Reshaping a nanobody against a cyanobacterial S1 motif protein

The nanobody covers a surface of strands, loops and helical segments on its target, an S1 motif domain-containing protein from Cyanophyceae.

Target sequence: MDSTSSENIKSKYKLGQFVLGKVEFHTPFGVFVNIDDSSVKGLIKIPDFLDEGGMSPEMYPEIGTTIGAVVVGYNESNCREVYLSAKPSVLHKALVPLKIPALAS

Starting nanobody: EVQLVESGGGVVQPGGSLRLSCAASGFTSDFLLMYWYRQAAGIERELIASITSFGIALYADSVKGRFTISRDNSENTMYLQMNSLRAEDTGLYYCVKLNPTDNVVTEDSYVWGQGTLVTVSS

Folding the sequences together gives this model.
Amino acid sequence: MDSTSSENIKSKYKLGQFVLGKVEFHTPFGVFVNIDDSSVKGLIKIPDFLDEGGMSPEMYPEIGTTIGAVVVGYNESNCREVYLSAKPSVLHKALVPLKIPALAS
Amino acid sequence: EVQLVESGGGVVQPGGSLRLSCAASGFTSDFLLMYWYRQAAGIERELIASITSFGIALYADSVKGRFTISRDNSENTMYLQMNSLRAEDTGLYYCVKLNPTDNVVTEDSYVWGQGTLVTVSS
């Protein structure tokens, strides 16, 4: 583990940060995405897709699809890999709004 | 460039059903998140439902089991099926889409519809 590279990844991709990821491939335990179109991989584990209910591989986003996700951790053994959540509740919290105007009274 | 237009609102009796539609004009290949919000008079805007680009939904507790969000990417349309409507469901219903071009989300990353009015009258 390269601590300098790990610190660079943690500085660039902070916990709670929204990212765009392009689905690279499926596994039995989750989905890998490419972040920033290249060198950084994100892993979304099966429990990190749903707030409720079960998830199975046929429900995975298609390979090549761009999805939104939130940084929830880091792989300390691989400084080019971060852990992501695509749970609607996590996405909603991370993206819940910039001041959206209320209905005028 | 992308505009959202809601339809399907109207007046309905308690226990009735309505189906809201949200059509998008302009082309977009990336629907990351889509939402339905509701605003009743004198109340802050409430998130009713959200759906991810791959079809995973989340609902407010007040509508769970009664409302269903869905999307049809081939028709570029989102729906909200509202069953067992109650007086407290009365309000202006907005569809909202998140379409950011990068990791930086601003007010400009959200596209809002104009709203469709739902009135549940006893």
């Amino acid at each position: 583990m390269d601590s300098t590279s790990s610190e660079n990844i943690k500085s660039k991709y902070k916990l709670g940060q929204f990212v765009l990821g392009k689905v690279e491939f499926h596994t039995p335990f989750g989905v890998f995405v490419n972040i920033d179109d290249s060198s950084v991989k994100g892993l979304i584990k099966i429990p990190d897709f749903l707030d409720e209910g079960g998830m199975s591989p046929e429900m995975y986003p298609e390979i090549g699809t761009t999805i939104g996700a939130v940084v929830v951790g880091y792989n300390e053994s691989n400084c080019r890999e971060v852990y992501l959540s695509a749970k609607p509740s996590v996405l909603h919290k991370a993206l819940v709004p910039l001041k959206i105007p209320a209905l005028a009274s | 460039e992308v505009q959202l237009v809601e339809s399907g609102g109207g007046v309905v009796q308690p226990g009735g059903s309505l189906r809201l539609s949200c059509a998008a004009s302009g082309f977009t290949s990336d629907f990351l998140l889509m939402y339905w919000y509701r605003q009743a008079a004198g109340i802050e805007r409430e998130l009713i439902a959200s759906i991810t680009s791959f079809g995973i939904a989340l609902y407010a507790d007040s509508v769970k089991g009664r409302f269903t969000i869905s999307r049809d990417n081939s028709e570029n349309t989102m729906y909200l099926q509202m069953n067992s409507l109650r007086a407290e469901d009365t309000g202006l219903y907005y569809c909202v889409k998140l379409n950011p071009t990068d990791n930086v989300v601003t007010e400009d990353s959200y596209v809002w519809g104009q709203g469709t009015l739902v009135t549940v009258s006893s």

All structures here are computed rather than measured, so read every effect on binding as a prediction. Numbering runs sequentially along each chain, without an antibody scheme. Each variant is built on the baseline, the best design so far, and only improvements are carried forward.

1. The substitution p.Leu32Gly removes a CDR1 side chain that rests against target Leu20, Thr66 and Ile67. In summary, the prediction is a setback. The variant cannot be placed reliably on the target, perhaps because glycine both removes nonpolar surface and loosens the loop.

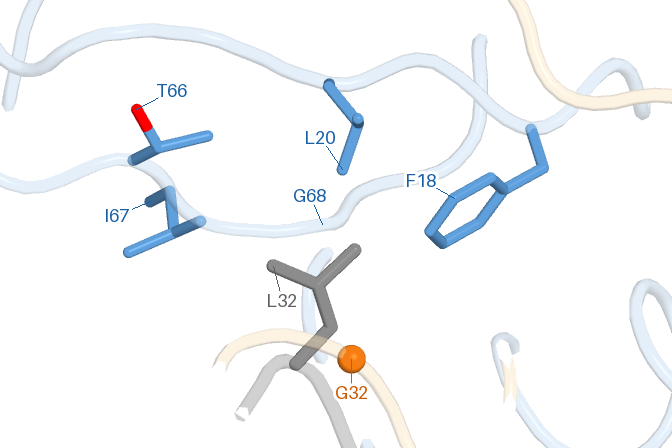
Binder p.Leu32Gly is shown with the old residue in gray, the new in orange, and target Phe18, Leu20, Thr66, Ile67 and Gly68 in blue. Dashes in these pictures mark polar contacts in a single prediction; the text counts only contacts that most of the models share.

2. This variant combines p.Leu58Thr in CDR2 with p.Tyr110Ile in CDR3. The leucine touches target Asp51, Pro88 and Ser89, and the tyrosine hydrogen-bonds to the backbone of target Leu95. The predicted outcome, compared with the baseline, is a wash. Threonine keeps only target Pro88, while isoleucine meets target Leu98, so losses and gains may cancel.

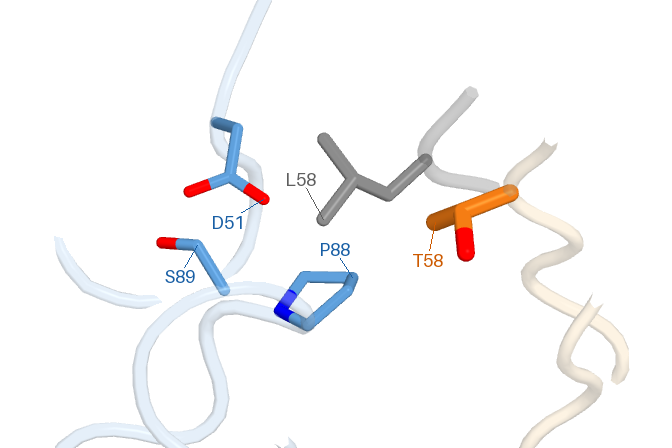
Binder p.Leu58Thr appears with target Asp51, Pro88 and Ser89.

3. In CDR2, p.Ala57Thr replaces an alanine that just grazes target Pro88. The variant is predicted to bind more tightly and becomes the baseline. Threonine makes no better contact, although binder Tyr35 gains target His92 and binder Leu32 loses target Thr66. Any benefit seems indirect, possibly through loop shape.

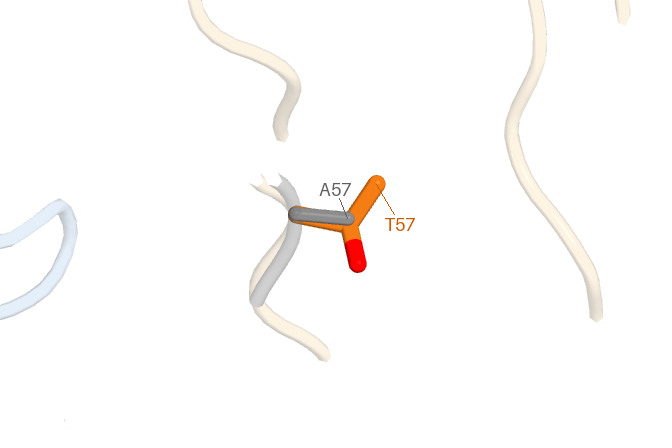
Binder p.Ala57Thr is shown with no target residue near enough to draw.

4. Here p.Asn103Leu accompanies p.Thr106Val, both in CDR3. Binder Asn103 touches target Val19 and hydrogen-bonds to target Asp36 and the Leu20 backbone, while binder Thr106 has no consistent partner. The pair is modeled as a large regression, with no dependable binding geometry. Leucine's side chain cannot form hydrogen bonds, a plausible cause, but the two substitutions are not separated.

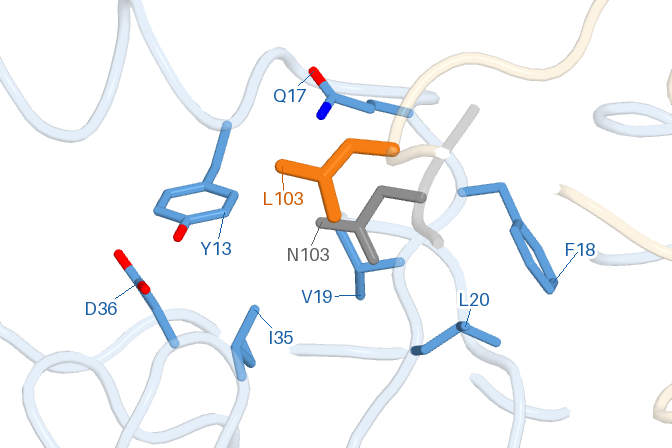
Binder p.Asn103Leu is drawn near target Val19, Leu20 and Asp36.

5. The CDR3 substitution p.Tyr110Asn exchanges a ring, now lying against target Leu98, for a short amide. Versus the baseline, it is expected to bind worse. Asparagine only brushes target Leu95 and Leu98, and despite new contacts elsewhere, binder Leu32 and Pro100 both leave target Phe18. The target's leucines probably prefer a larger, less polar neighbor.

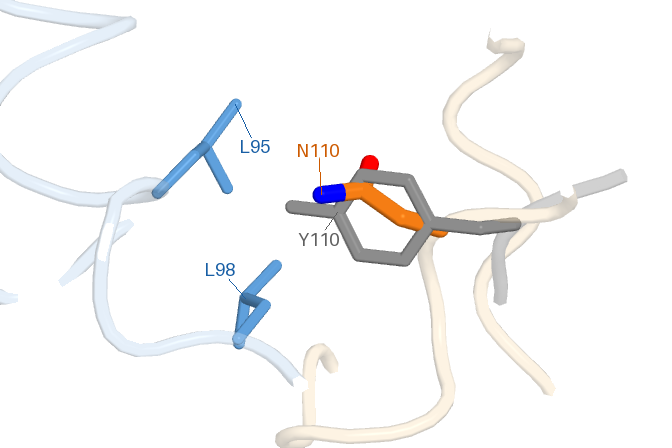
Binder p.Tyr110Asn sits beside target Leu95 and Leu98.

6. Also in CDR3, p.Leu98Phe comes with p.Thr106Met. Binder Leu98 contacts target Leu95, and the threonine makes no lasting contact. The computed result amounts to a neutral change. Phenylalanine reaches target Phe18 as well as Leu95, while methionine finds no partner. An added contact, it seems, need not bring an advantage.

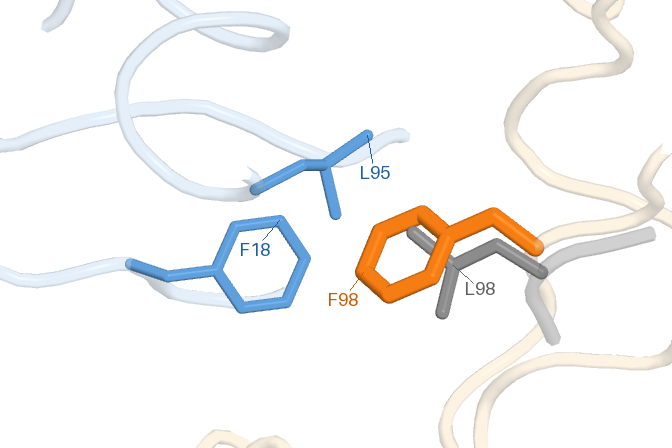
Binder p.Leu98Phe appears with target Phe18 and Leu95.

7. In CDR2, p.Ile56Ser shortens a side chain that leans on target Leu50 and Pro88. Compared with the baseline, the predicted outcome is neither gain nor loss. Serine keeps target Pro88 and hydrogen-bonds to the backbone of target Phe49, while binder Phe54 shifts from target Ile67 to Ala86. The polar bond may repay the lost packing.

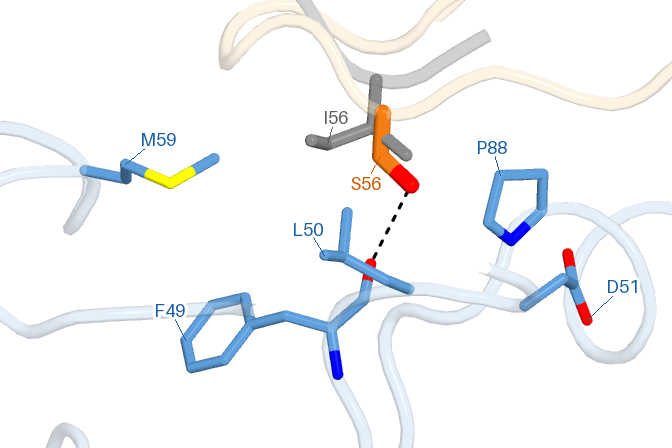
Binder p.Ile56Ser is shown near target Phe49, Leu50 and Pro88.

8. With p.Asn103Tyr, an aromatic ring replaces the CDR3 amide that touches target Val19 and bonds to target Asp36 and the Leu20 backbone. The prediction flags this variant as much looser than the baseline. No credible placement emerges. Tyrosine can hydrogen-bond, but its hydroxyl probably lies too far out to stand in for the compact amide.

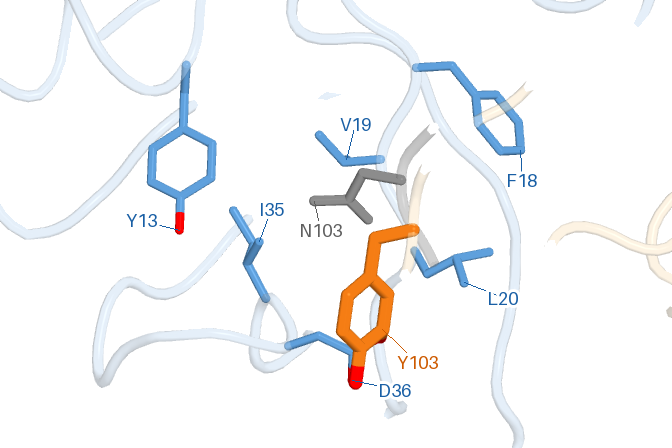
Binder p.Asn103Tyr is drawn with target Val19, Leu20 and Asp36.

9. The substitution p.Ser53Asn lengthens a CDR2 residue that only skims target Ile67. It enters as a predicted improvement and joins p.Ala57Thr in the baseline. Asparagine hydrogen-bonds to the backbone of target Thr66, suggesting that its extra reach finds a polar group on this strand that serine misses.

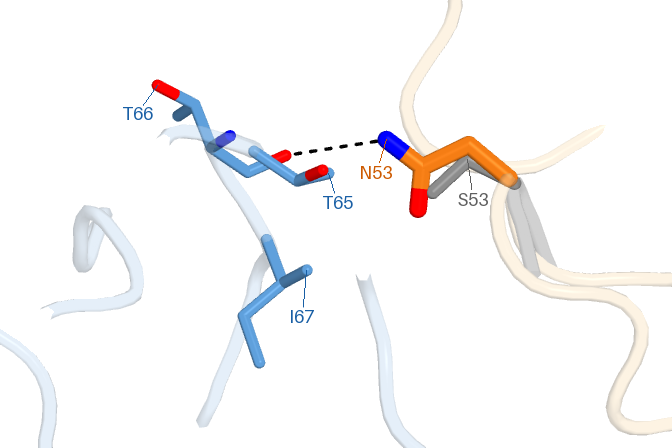
Binder p.Ser53Asn lies alongside target Thr65, Thr66 and Ile67.

10. In CDR3, p.Tyr110Trp enlarges a ring that now makes only glancing contact with target Leu95 and Val96. Versus the baseline, it is expected to bind about equally well. Tryptophan settles against target Leu95, and binder Tyr37 gains a hydrogen bond to target His92. Taken with isoleucine and asparagine, this suggests that nonpolar bulk matters here more than exact shape.

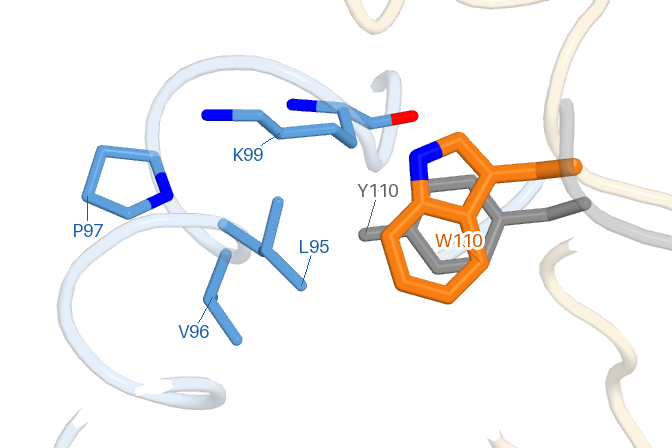
Binder p.Tyr110Trp appears with target Leu95, Val96, Pro97 and Lys99.

11. The substitution p.Glu107Asp shortens an acidic CDR3 residue at the fringe of target Lys99. In sum, the modeled change is neutral. Aspartate sits against that lysine without forming a salt bridge, and the conserved charge may explain why little changes.

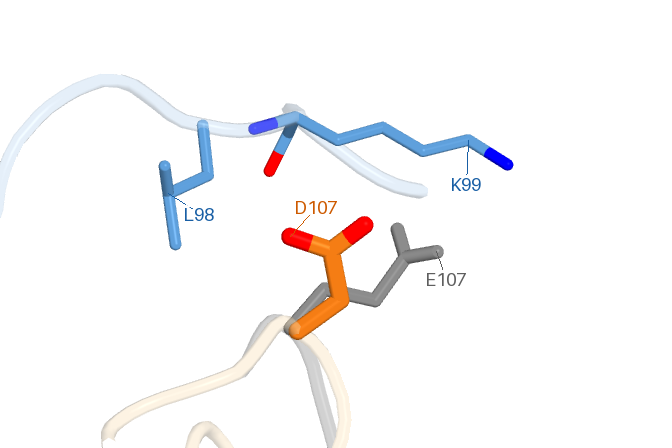
Binder p.Glu107Asp is shown beside target Leu98 and Lys99.

12. In p.Asn103Phe, the outgoing CDR3 asparagine touches target Val19 and hydrogen-bonds to the backbone of target Leu20. The predicted outcome against the baseline is a large loss. Phenylalanine contacts target Leu20 without that bond, and binder Pro100 loses target Phe18. Covering a backbone polar group while removing its partner is probably costly.

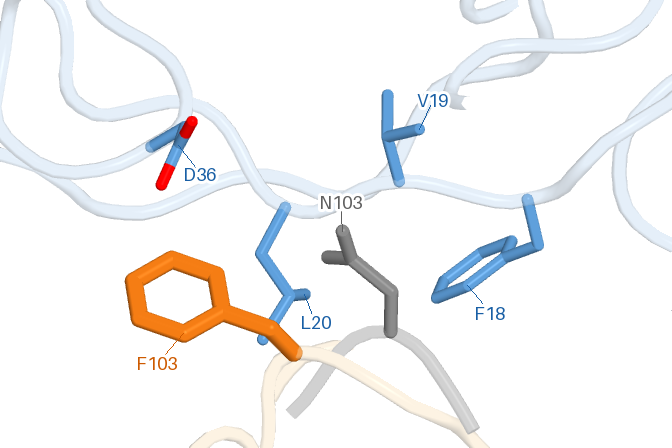
Binder p.Asn103Phe is drawn among target Phe18, Val19, Leu20 and Asp36.

13. In CDR2, p.Phe54Glu replaces a ring nestled against target Phe49, Pro61 and Ile67. Binding is predicted to be far looser than for the baseline. The complex has no reliable arrangement, likely because glutamate gives up aromatic packing and brings a charge to a nonpolar patch.

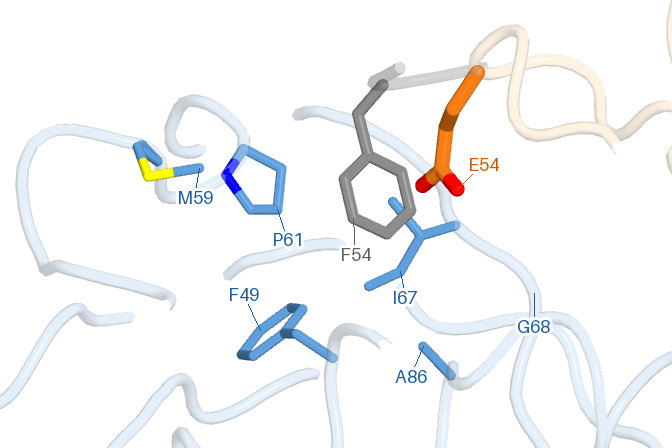
Binder p.Phe54Glu appears near target Phe49, Pro61 and Ile67.

14. This variant pairs p.Leu32Ile in CDR1 with p.Leu58Phe in CDR2. The former leucine now touches target Phe18, Leu20, Ile67 and Gly68, and the latter target Pro88. The pair registers as a computed improvement, and both enter the baseline. Isoleucine meets target Leu20, Thr66 and Ile67, while phenylalanine spans target Pro88 and His92. Broader coverage of the helix or a better fit to the strands could be responsible; neither substitution is tested alone.

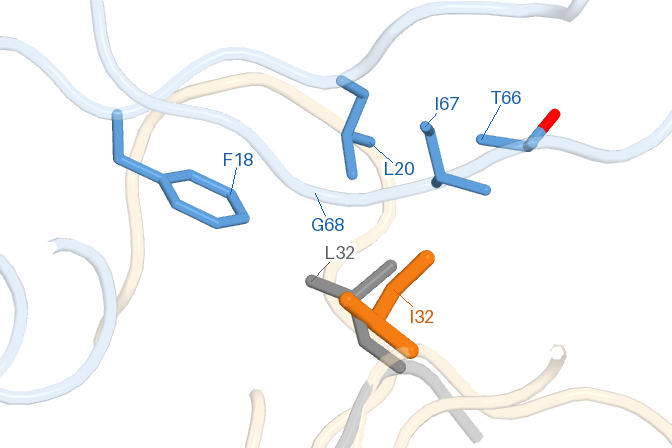
Binder p.Leu32Ile is shown with target Phe18, Leu20, Thr66, Ile67 and Gly68.

15. The CDR3 substitution p.Asp102Met replaces a carboxylate that lightly brushes target Phe18 and Leu20. Versus the baseline, it is predicted to bind worse. Methionine touches the same residues just as lightly, so the contacts do not explain the result.

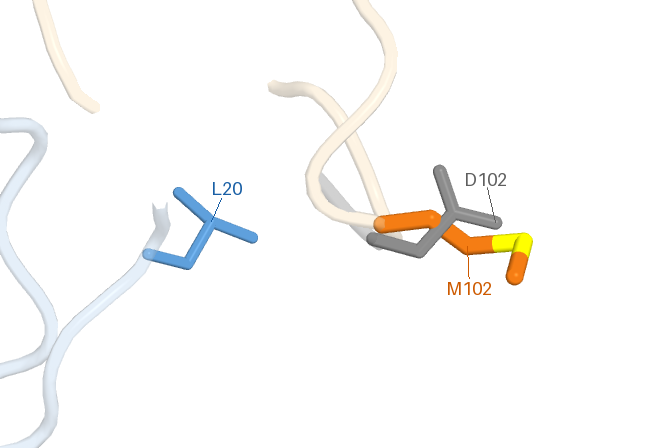
Binder p.Asp102Met is drawn beside target Leu20.

16. In CDR1, p.Leu33Phe enlarges a side chain resting on target Leu91 and His92. The modeled result is a setback. The ring keeps target Leu91 but trades His92 for Leu95, suggesting that leucine's size better suits this face of the helix.

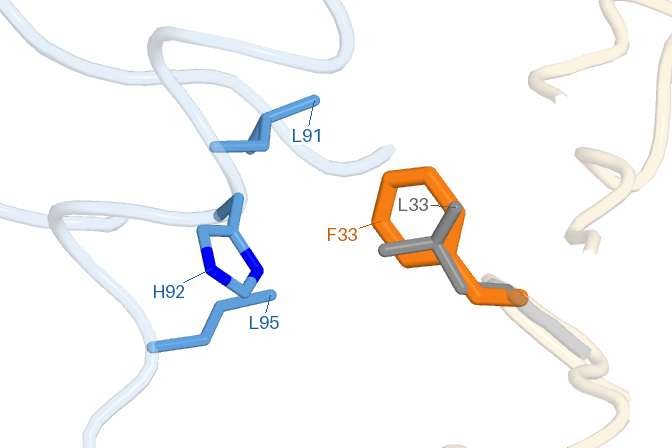
Binder p.Leu33Phe appears with target Leu91, His92 and Leu95.

The best design overall is variant 14, carrying p.Leu32Ile, p.Ser53Asn, p.Ala57Thr and p.Leu58Phe. It is predicted to bind far better than the starting nanobody, with a confidently modeled interface.

Final nanobody: EVQLVESGGGVVQPGGSLRLSCAASGFTSDFILMYWYRQAAGIERELIASITNFGITFYADSVKGRFTISRDNSENTMYLQMNSLRAEDTGLYYCVKLNPTDNVVTEDSYVWGQGTLVTVSS

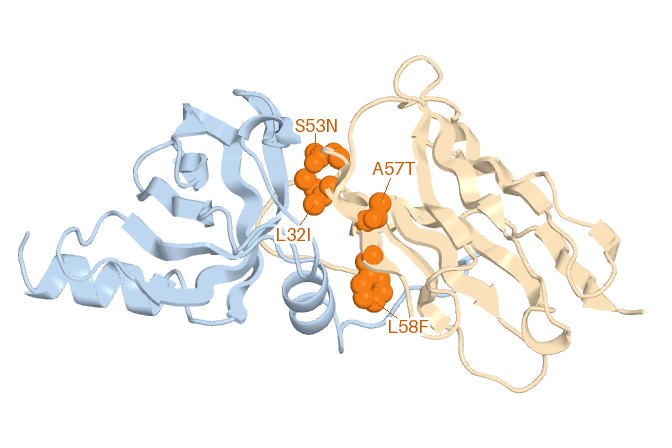
The whole final complex shows the target in pale blue and the binder in pale orange, with side chains that differ from the start as orange spheres.

The predictions favor a broad nonpolar interface. Binder Phe54 supplies a ring for target Phe49, Pro61 and Ile67, and aliphatic Ile32 covers the adjacent strands. Binder Leu33 and Phe58 lie along the helix around target His92, though Phe58 is supported only together with Ile32. Binder Pro100 and Val105 cover target Phe18, binder Trp112 meets target Ile100 and Pro101, and binder Lys64 forms a salt bridge with target Glu52, but no variant tests these positions.

The predictions also favor compact amides facing target backbone, with binder Asn53 at target Thr66 and binder Asn103 at target Leu20. On the binder, threonine is preferred to alanine at 57, position 110 accepts several bulky, largely nonpolar residues, and 56 tolerates serine. The changes predicted to be worth avoiding are glycine at 32, phenylalanine at 33, methionine at 102, asparagine at 110 and, above all, a negative charge at 54 or a bulky replacement for Asn103.